Scientist: A phenylalanine sits on a strand of this site, which also has acidic residues and a loop rich in isoleucine and methionine. The target is endoribonuclease YbeY from Pediococcus pentosaceus.

Its sequence is: MDIQTFDHTKEENPKNLELITDILEFAGNYLHLDEETEISVTLMHNDEIHQINKEYRNVDRPTDVISFAINDADEDIIMDPEMAEEIPANIGDLMISVDKVAEQAEFLGHSYERELGFLCVHGFLHLNGYDHMEKEDQEKMFPLQKEIMNAYGLKR

The starting minibinder, 76 residues long, is: QLSLTEEAFEILEEVSRRIESVEPDEEIERMQRRVAYYLSKVENLEEKGDTNKEKAFKLYVFAENRRQRFRRYLRR

Structure prediction before any mutation:
Amino acid sequence: MDIQTFDHTKEENPKNLELITDILEFAGNYLHLDEETEISVTLMHNDEIHQINKEYRNVDRPTDVISFAINDADEDIIMDPEMAEEIPANIGDLMISVDKVAEQAEFLGHSYERELGFLCVHGFLHLNGYDHMEKEDQEKMFPLQKEIMNAYGLKR
Amino acid sequence: QLSLTEEAFEILEEVSRRIESVEPDEEIERMQRRVAYYLSKVENLEEKGDTNKEKAFKLYVFAENRRQRFRRYLRR
Repeated sequence: MDIQTFDHTKEENPKNLELITDILEFAGNYLHLDEETEISVTLMHNDEIHQINKEYRNVDRPTDVISFAINDADEDIIMDPEMAEEIPANIGDLMISVDKVAEQAEFLGHSYERELGFLCVHGFLHLNGYDHMEKEDQEKMFPLQKEIMNAYGLKR
Repeated sequence: QLSLTEEAFEILEEVSRRIESVEPDEEIERMQRRVAYYLSKVENLEEKGDTNKEKAFKLYVFAENRRQRFRRYLRR
């Protein structure tokens, strides 16, 4: 997989940038994804992700993760079928608030690294078409997410 | 003042032009195909006159990530 991280905070520990790459490569191998699968992960503070939510998603609060898949199920855009076949499925971007990671890790009694890895896998499953809007989707996504996290082996 | 879809288009066009000046390899050819794919998505959104802010911002993010990935490729 081609996984790149962008740290807009300029403060994230380089070992945690490596963790993001390692856990997403593990998750991609676990799902047997194409080697050309591409993912970008952007780390930001609450102020930036709040502004994105407020201005573009009609949500006036920060959130822990935003997932932007390249091919949405509700997309009306008509694409050339030959061109679409050249692009691997499951391409997308994750935006993660490091402030929410820290807050949630403290509240749950988890390490920062475990919470960061959890949110990465969660957003990754969303980019791969796993959804939790319907009960059938939840019944596939949550056990798979738990299985991946246990197999990777991040501890509290 | 440019809209987000116009900004995405300009970014993708800039990246496409700069990629063409680089000696091709497998990664460069893949980048060019992906830039072309994102350009087609921008064109389709504009043809439909779709004003959804989230869709426009998503395309802008994809375009910007193409630019940043290309810049990293040049520095590697």

How do they meet?

Colleague: That phenylalanine is target Phe68. The binder's third helix covers it and the neighboring strands, while its second helix follows the target loop from Ile70 to Ile87. All structures and effects here are computed rather than measured, with each effect judged by comparing predicted interfaces.

Scientist: With that binder as the parent sequence, what do Leu4Phe, Gln68Met and Arg69Lys do?

Colleague: The mutant ranks worse. The new phenylalanine and methionine keep the old contacts with target Tyr56 and Phe6. On the third helix, Lys69 still pairs with target Asp2 but loses arginine's salt bridge to Glu38 and hydrogen bonds to Ser40 and the Ile39 backbone. Lysine probably cannot span that network.

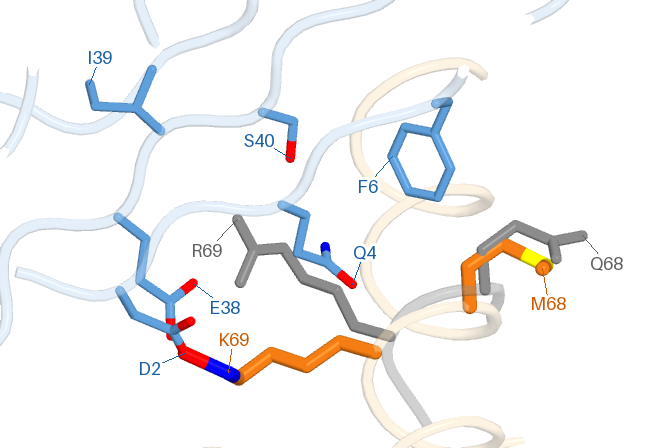
Arg69Lys and Gln68Met near target Asp2, Phe6 and Glu38, with old side chains gray, new ones orange and target residues blue. In every panel, a dashed line is a polar contact in that particular model; the text follows the consensus of the predictions, so the two can differ.

Scientist: What about Arg33Met, Arg34Glu and Glu54Leu?

Colleague: Predicted affinity decreases sharply, and the model cannot place the binder reliably. In the parent sequence, Arg34 pairs with target Glu38, and Glu54 with target Arg57. Reversing one charge and removing the other could explain the drop.

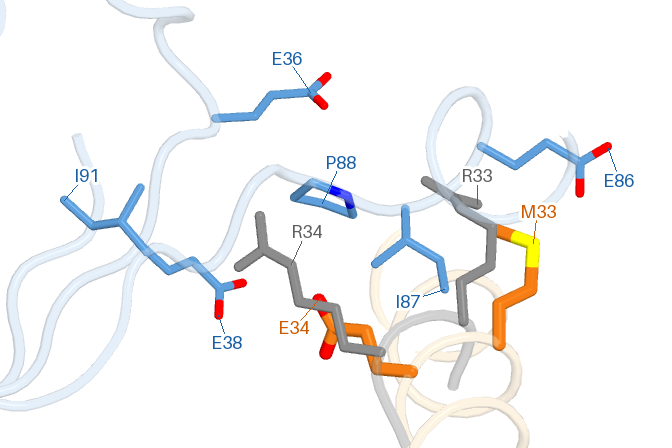
Arg34Glu and Arg33Met with target Glu36, Glu38, Glu86 and Ile87.

Scientist: And Asn44Ile, Phe62Asp and Arg69Tyr?

Colleague: This ranks far worse, again with no dependable placement. Binder Phe62 originally lies against target Phe68, Ile70 and Asp93, so aspartate would put a charge beside hydrophobic groups and another acid. Tyrosine also cannot make the salt bridges of binder Arg69.

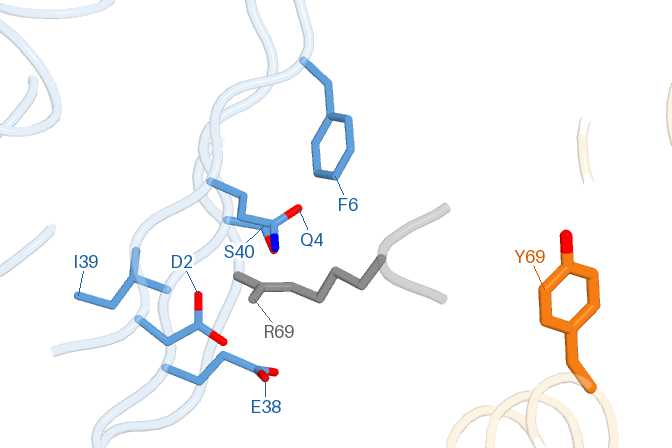
Arg69Tyr laid onto the parent's pose, near target Asp2, Glu38 and Ser40.

Scientist: How do Ala36Phe, Tyr37Trp and Phe62Lys fare?

Colleague: The modelled interface deteriorates. On the second helix, Trp37 loses tyrosine's contacts with target Asn71, Met79, Met83 and Ala84, suggesting the larger ring fits that loop poorly. Binder Lys62 gains a salt bridge to target Asp93 but gives up Phe68 and Ile70. Binder Phe36 finds no lasting partner.

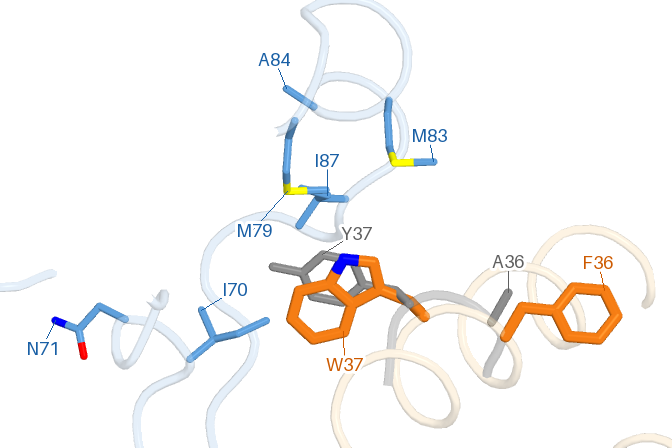
Tyr37Trp and Ala36Phe beside target Ile70, Met79, Met83 and Ile87.

Scientist: What happens with Arg34Ser, Asn44Lys and Arg66Tyr?

Colleague: Predicted affinity increases, and this becomes the parent sequence. Both arginines' salt bridges to target Glu38 disappear, but binder Ser34 now rests against target Ile87. Binder Lys44 stays on target Ile77 and adds a hydrogen bond to the Ile78 backbone. The second helix may sit better along the loop, though no single mutation can be credited.

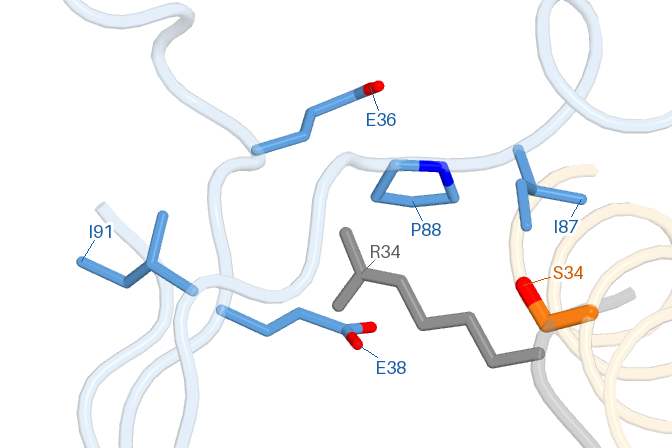
Arg34Ser with target Glu36, Glu38 and Ile87.

Scientist: What about Arg30Lys, Glu43Gln and Glu46Ile?

Colleague: The predicted effect is positive, so these second-helix mutations join the parent sequence. Binder Lys30 pairs with target Glu36 and touches Pro88, as arginine does, while the other positions make no consistent target contact before or after. The contacts don't explain the gain.

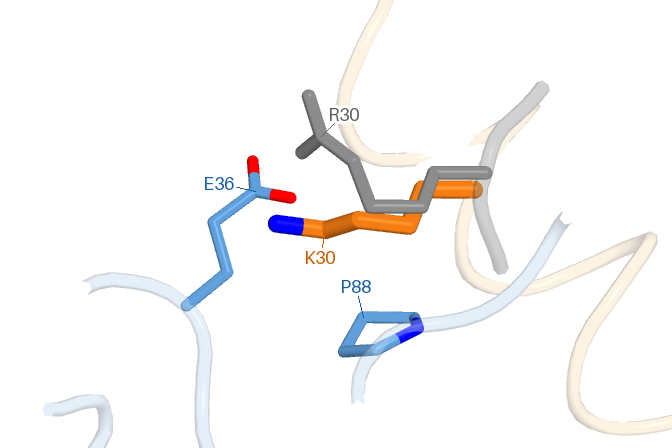
Arg30Lys beside target Glu36 and Pro88.

Scientist: And Arg33Leu, Tyr38Gln and Arg69His?

Colleague: By the model, that mutant is much less likely to bind. Binder Gln38 loses the ring's packing against target Ile70 and Ile87 and its hydrogen bond to Asn71. Binder His69 drops the salt bridge to target Asp2, and Leu33 cannot hydrogen-bond to the target's Glu86 backbone. Any of these may contribute.

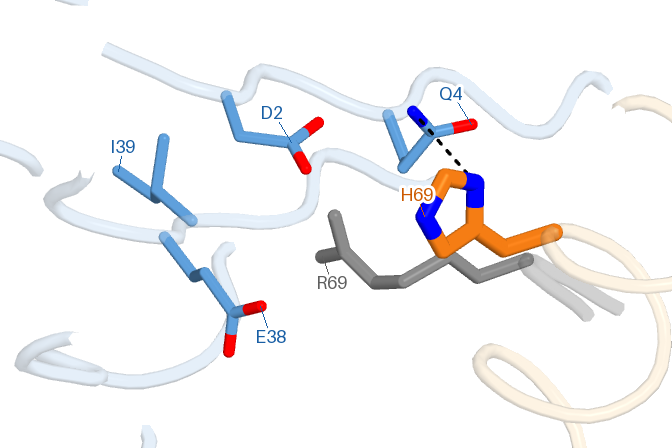
Arg69His near target Asp2, Gln4 and Glu38.

Scientist: What do Gln32Arg, Ser34Lys and Lys48Arg do?

Colleague: They rank worse. Binder Lys34 and Arg48 gain salt bridges to target Glu38 and Asp76, while binder Arg32 has no steady partner. However, binder Tyr38 leaves target Ile87, and binder Lys41 loses its hydrogen bonds to the loop. The added charge pairs apparently don't compensate.

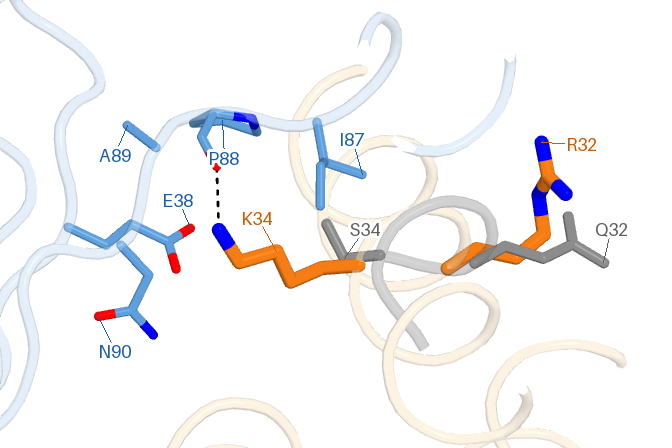
Ser34Lys and Gln32Arg with target Glu38, Ile87 and Pro88.

Scientist: How about Gln1Gly, Lys30Arg and Tyr66Gln?

Colleague: The ranking is essentially unchanged, and the parent sequence stays. Either basic residue at binder position 30 pairs with target Glu36. Position 66 only grazes target Glu38 in both forms, and the binder's first residue stays out of the interface.

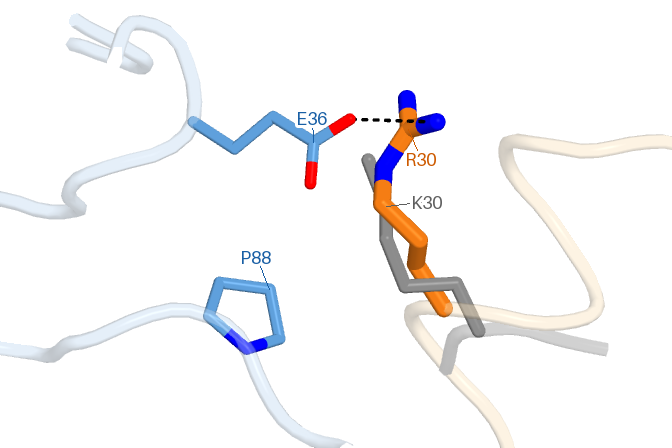
Lys30Arg beside target Glu36 and Pro88.

Scientist: What comes of Ser34Leu, Lys44Trp and Lys58Tyr?

Colleague: The modelled interface deteriorates badly. Binder Trp44 loses lysine's hold on target Ile77 and Ile78, and Leu34 moves from target Ile87 to Pro88. On the third helix, Tyr58 still lies against target Phe68 but lacks the hydrogen bond to the Ala69 backbone. Flexible lysines may reach these backbone groups more easily than rings do.

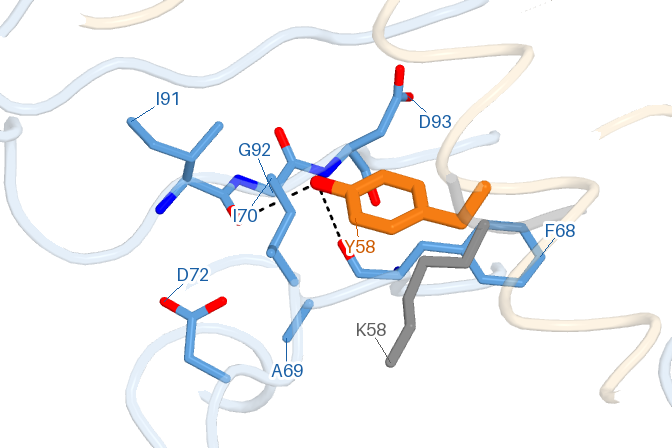
Lys58Tyr with target Phe68, Ala69 and Ile70.

Scientist: And Lys41Ile, Leu45Asn and Arg72Ser?

Colleague: The predicted effect is negative. Binder Ile41 keeps contact with target Met79 but cannot make lysine's hydrogen bonds to Ile70 and Asn71. Binder Ser72 seems too short to replace arginine against target Gln4, Thr5 and Phe6. Binder Asn45 still touches target Ile77, though with a more polar side chain.

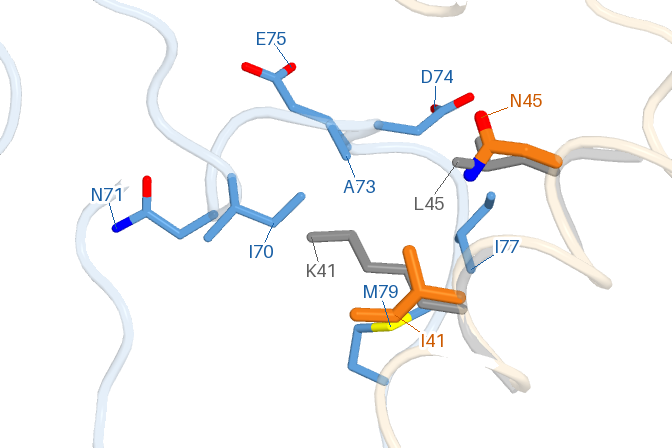
Lys41Ile and Leu45Asn near target Ile70, Asn71, Ile77 and Met79.

Scientist: What about Arg33Asn, Lys58Arg and Gln68Met?

Colleague: Predicted affinity holds about level, so the parent sequence is kept. Binder Arg58 preserves both the packing against target Phe68 and the hydrogen bond to Ala69, and binder Met68 stays on target Phe6. Binder Asn33 loses the bond to the target's Glu86 backbone, which suggests that bond is dispensable.

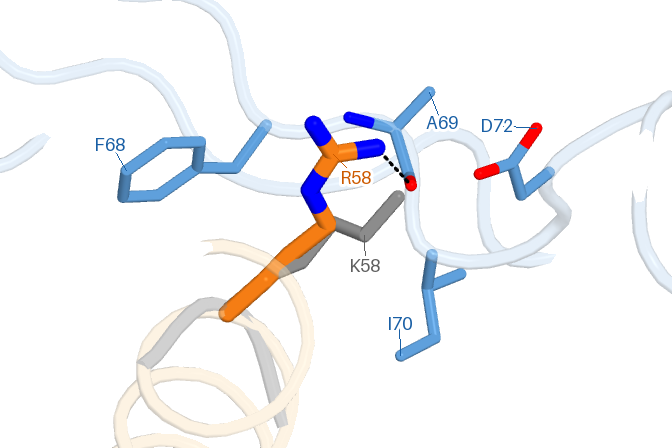
Lys58Arg with target Phe68, Ala69 and Asp72.

Scientist: How do Tyr38Leu, Ser40Trp and Arg69Tyr fare?

Colleague: The mutant ranks much worse. Binder Trp40 gains packing against target Met79 and Met83, but Leu38 keeps only target Ile70, losing Ile87 and Asn71. Binder Tyr69 loses target Asp2 and Glu38. Those losses plausibly outweigh the new hydrophobic contact.

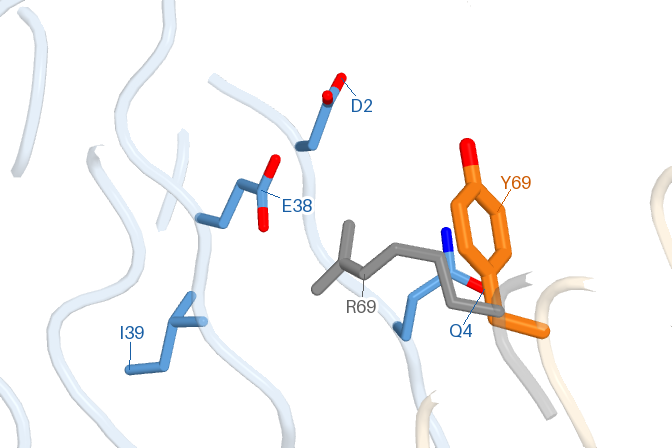
Arg69Tyr near target Asp2, Gln4 and Glu38.

Scientist: What happens with Ala36Asp, Tyr38His and Arg72Glu?

Colleague: Binding becomes less likely, by the model. Binder His38 merely brushes target Ile87, giving up tyrosine's grip on the loop. Binder Glu72 loses arginine's contacts with target Gln4, Thr5 and Phe6, and binder Asp36 has no stable partner. Extra negative charge may also suit this acidic site poorly.

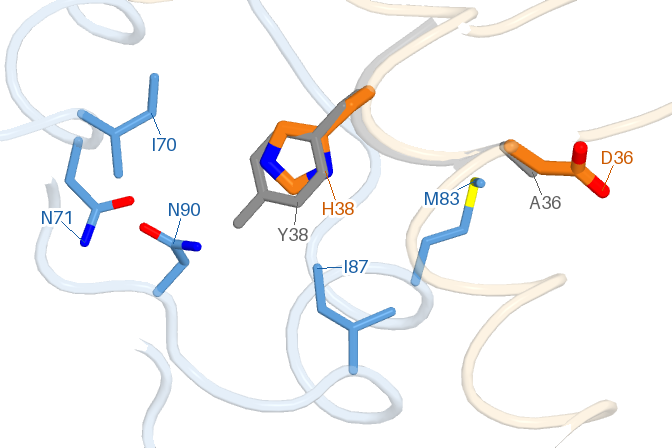
Tyr38His and Ala36Asp with target Ile70, Asn71, Met83 and Ile87.

Scientist: And Tyr37Glu, Tyr38Trp and Lys41Ser?

Colleague: The predicted effect is strongly negative. Binder Glu37 loses target Met79 and Ala84, Trp38 retains only target Ile70, and Ser41 lacks lysine's hydrogen bonds to target Ile70 and Asn71. Together they appear to loosen the second helix from the hydrophobic loop.

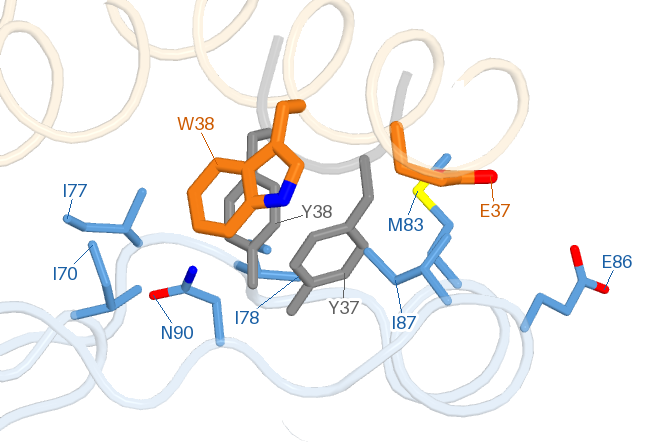
Tyr37Glu and Tyr38Trp near target Ile70, Met83 and Ile87.

Scientist: What do Ser16Gly, Val61Thr and Phe70Leu do?

Colleague: Predicted affinity decreases steeply. On the third helix, Thr61 keeps valine's contact with target Met95 but loses Asp93, a small change for so large an effect. Binder positions 16 and 70 have no regular target contact, so glycine in the first helix or a smaller residue in the third might unsettle the binder's own fold.

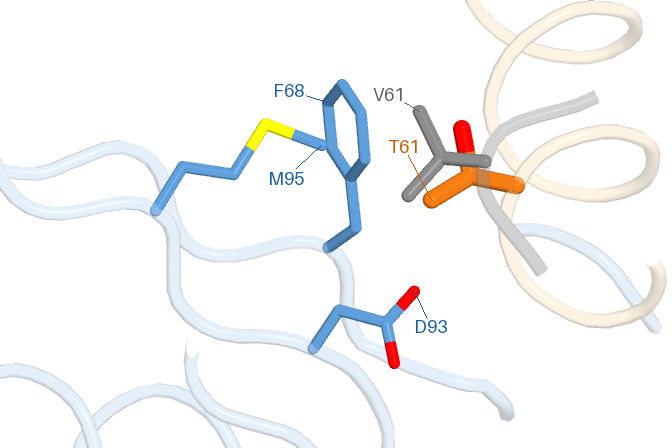
Val61Thr with target Phe68, Asp93 and Met95.

Scientist: How about Glu54Gln, Val61Arg and Gln68Tyr?

Colleague: That mutant ranks worse, and the binder shifts position. Its Gln54 loses the salt bridge to target Arg57, while Arg61 gains one to target Asp93 and a hydrogen bond to Thr42. Binder Tyr68 touches target Gln4 as well as Phe6. Fitting arginine into valine's space may force the shift.

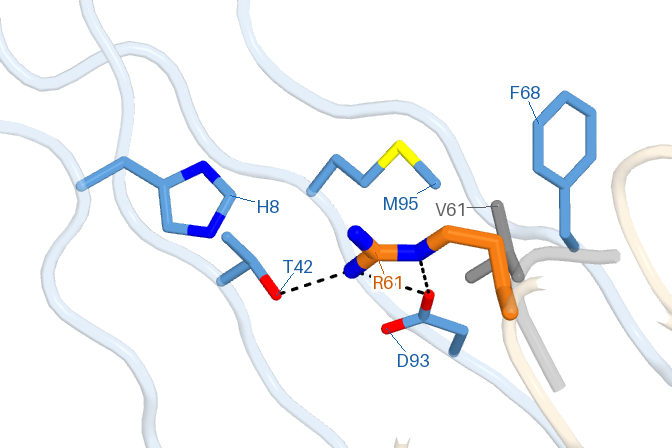
Val61Arg near target Thr42, Phe68, Asp93 and Met95.

Scientist: What comes of Lys41Phe, Thr51Ser and Asn65Gln?

Colleague: The modelled interface deteriorates greatly. Binder Phe41 trades lysine's hydrogen bonds for packing against target Ile77. On the third helix, Gln65 still bonds to target Ser40 but loses Asp93 and Phe6. Binder Ser51, in a loop, remains clear of the target, so the lost polar anchors are the likelier cause.

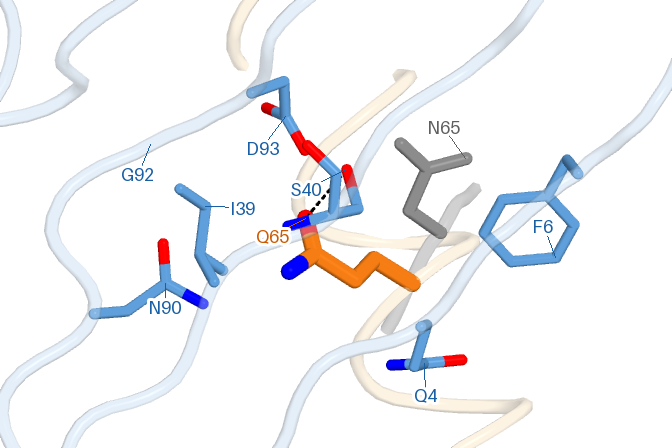
Asn65Gln with target Gln4, Phe6, Ser40 and Asp93.

Scientist: Which design ranks best overall?

Colleague: The one combining Arg34Ser, Asn44Lys and Arg66Tyr with Arg30Lys, Glu43Gln and Glu46Ile. It ranks far better than the start, and its interface is predicted with confidence.

Its sequence is: QLSLTEEAFEILEEVSRRIESVEPDEEIEKMQRSVAYYLSKVQKLIEKGDTNKEKAFKLYVFAENYRQRFRRYLRR

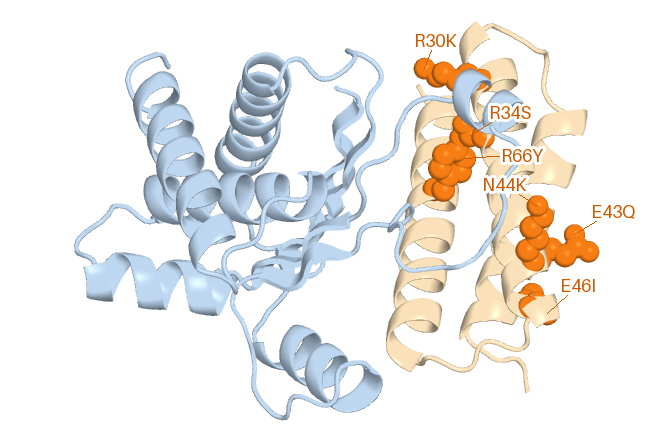
The whole final complex, with the target pale blue, the binder pale orange and side chains that differ from the start as orange spheres.

Scientist: So what does this target want from a binder?

Colleague: On the binder's second helix, the predictions favor tyrosines at 37 and 38 against the hydrophobic loop, and lysines at 41 and 44 to reach its backbone. A small residue seems to suit 34, beside target Ile87, and either lysine or arginine at 30 can pair with target Glu36.

On the third helix, they favor hydrophobic Val61 and Phe62 alongside Phe57, which covers target Phe68 but is never varied. Around these sit the binder's polar anchors: Glu54 for target Arg57, lysine or arginine at 58 for the target's Ala69 backbone, Asn65 for target Ser40 and Asp93, and arginines at 69 and 72 for the target's first strand.

The predictions disfavor replacing those tyrosines or arginines, putting charge at 61 or 62, and adding bulk or salt bridges at the expense of the loop's hydrogen bonds. Because the mutations come in groups, each preference for a single position remains an inference.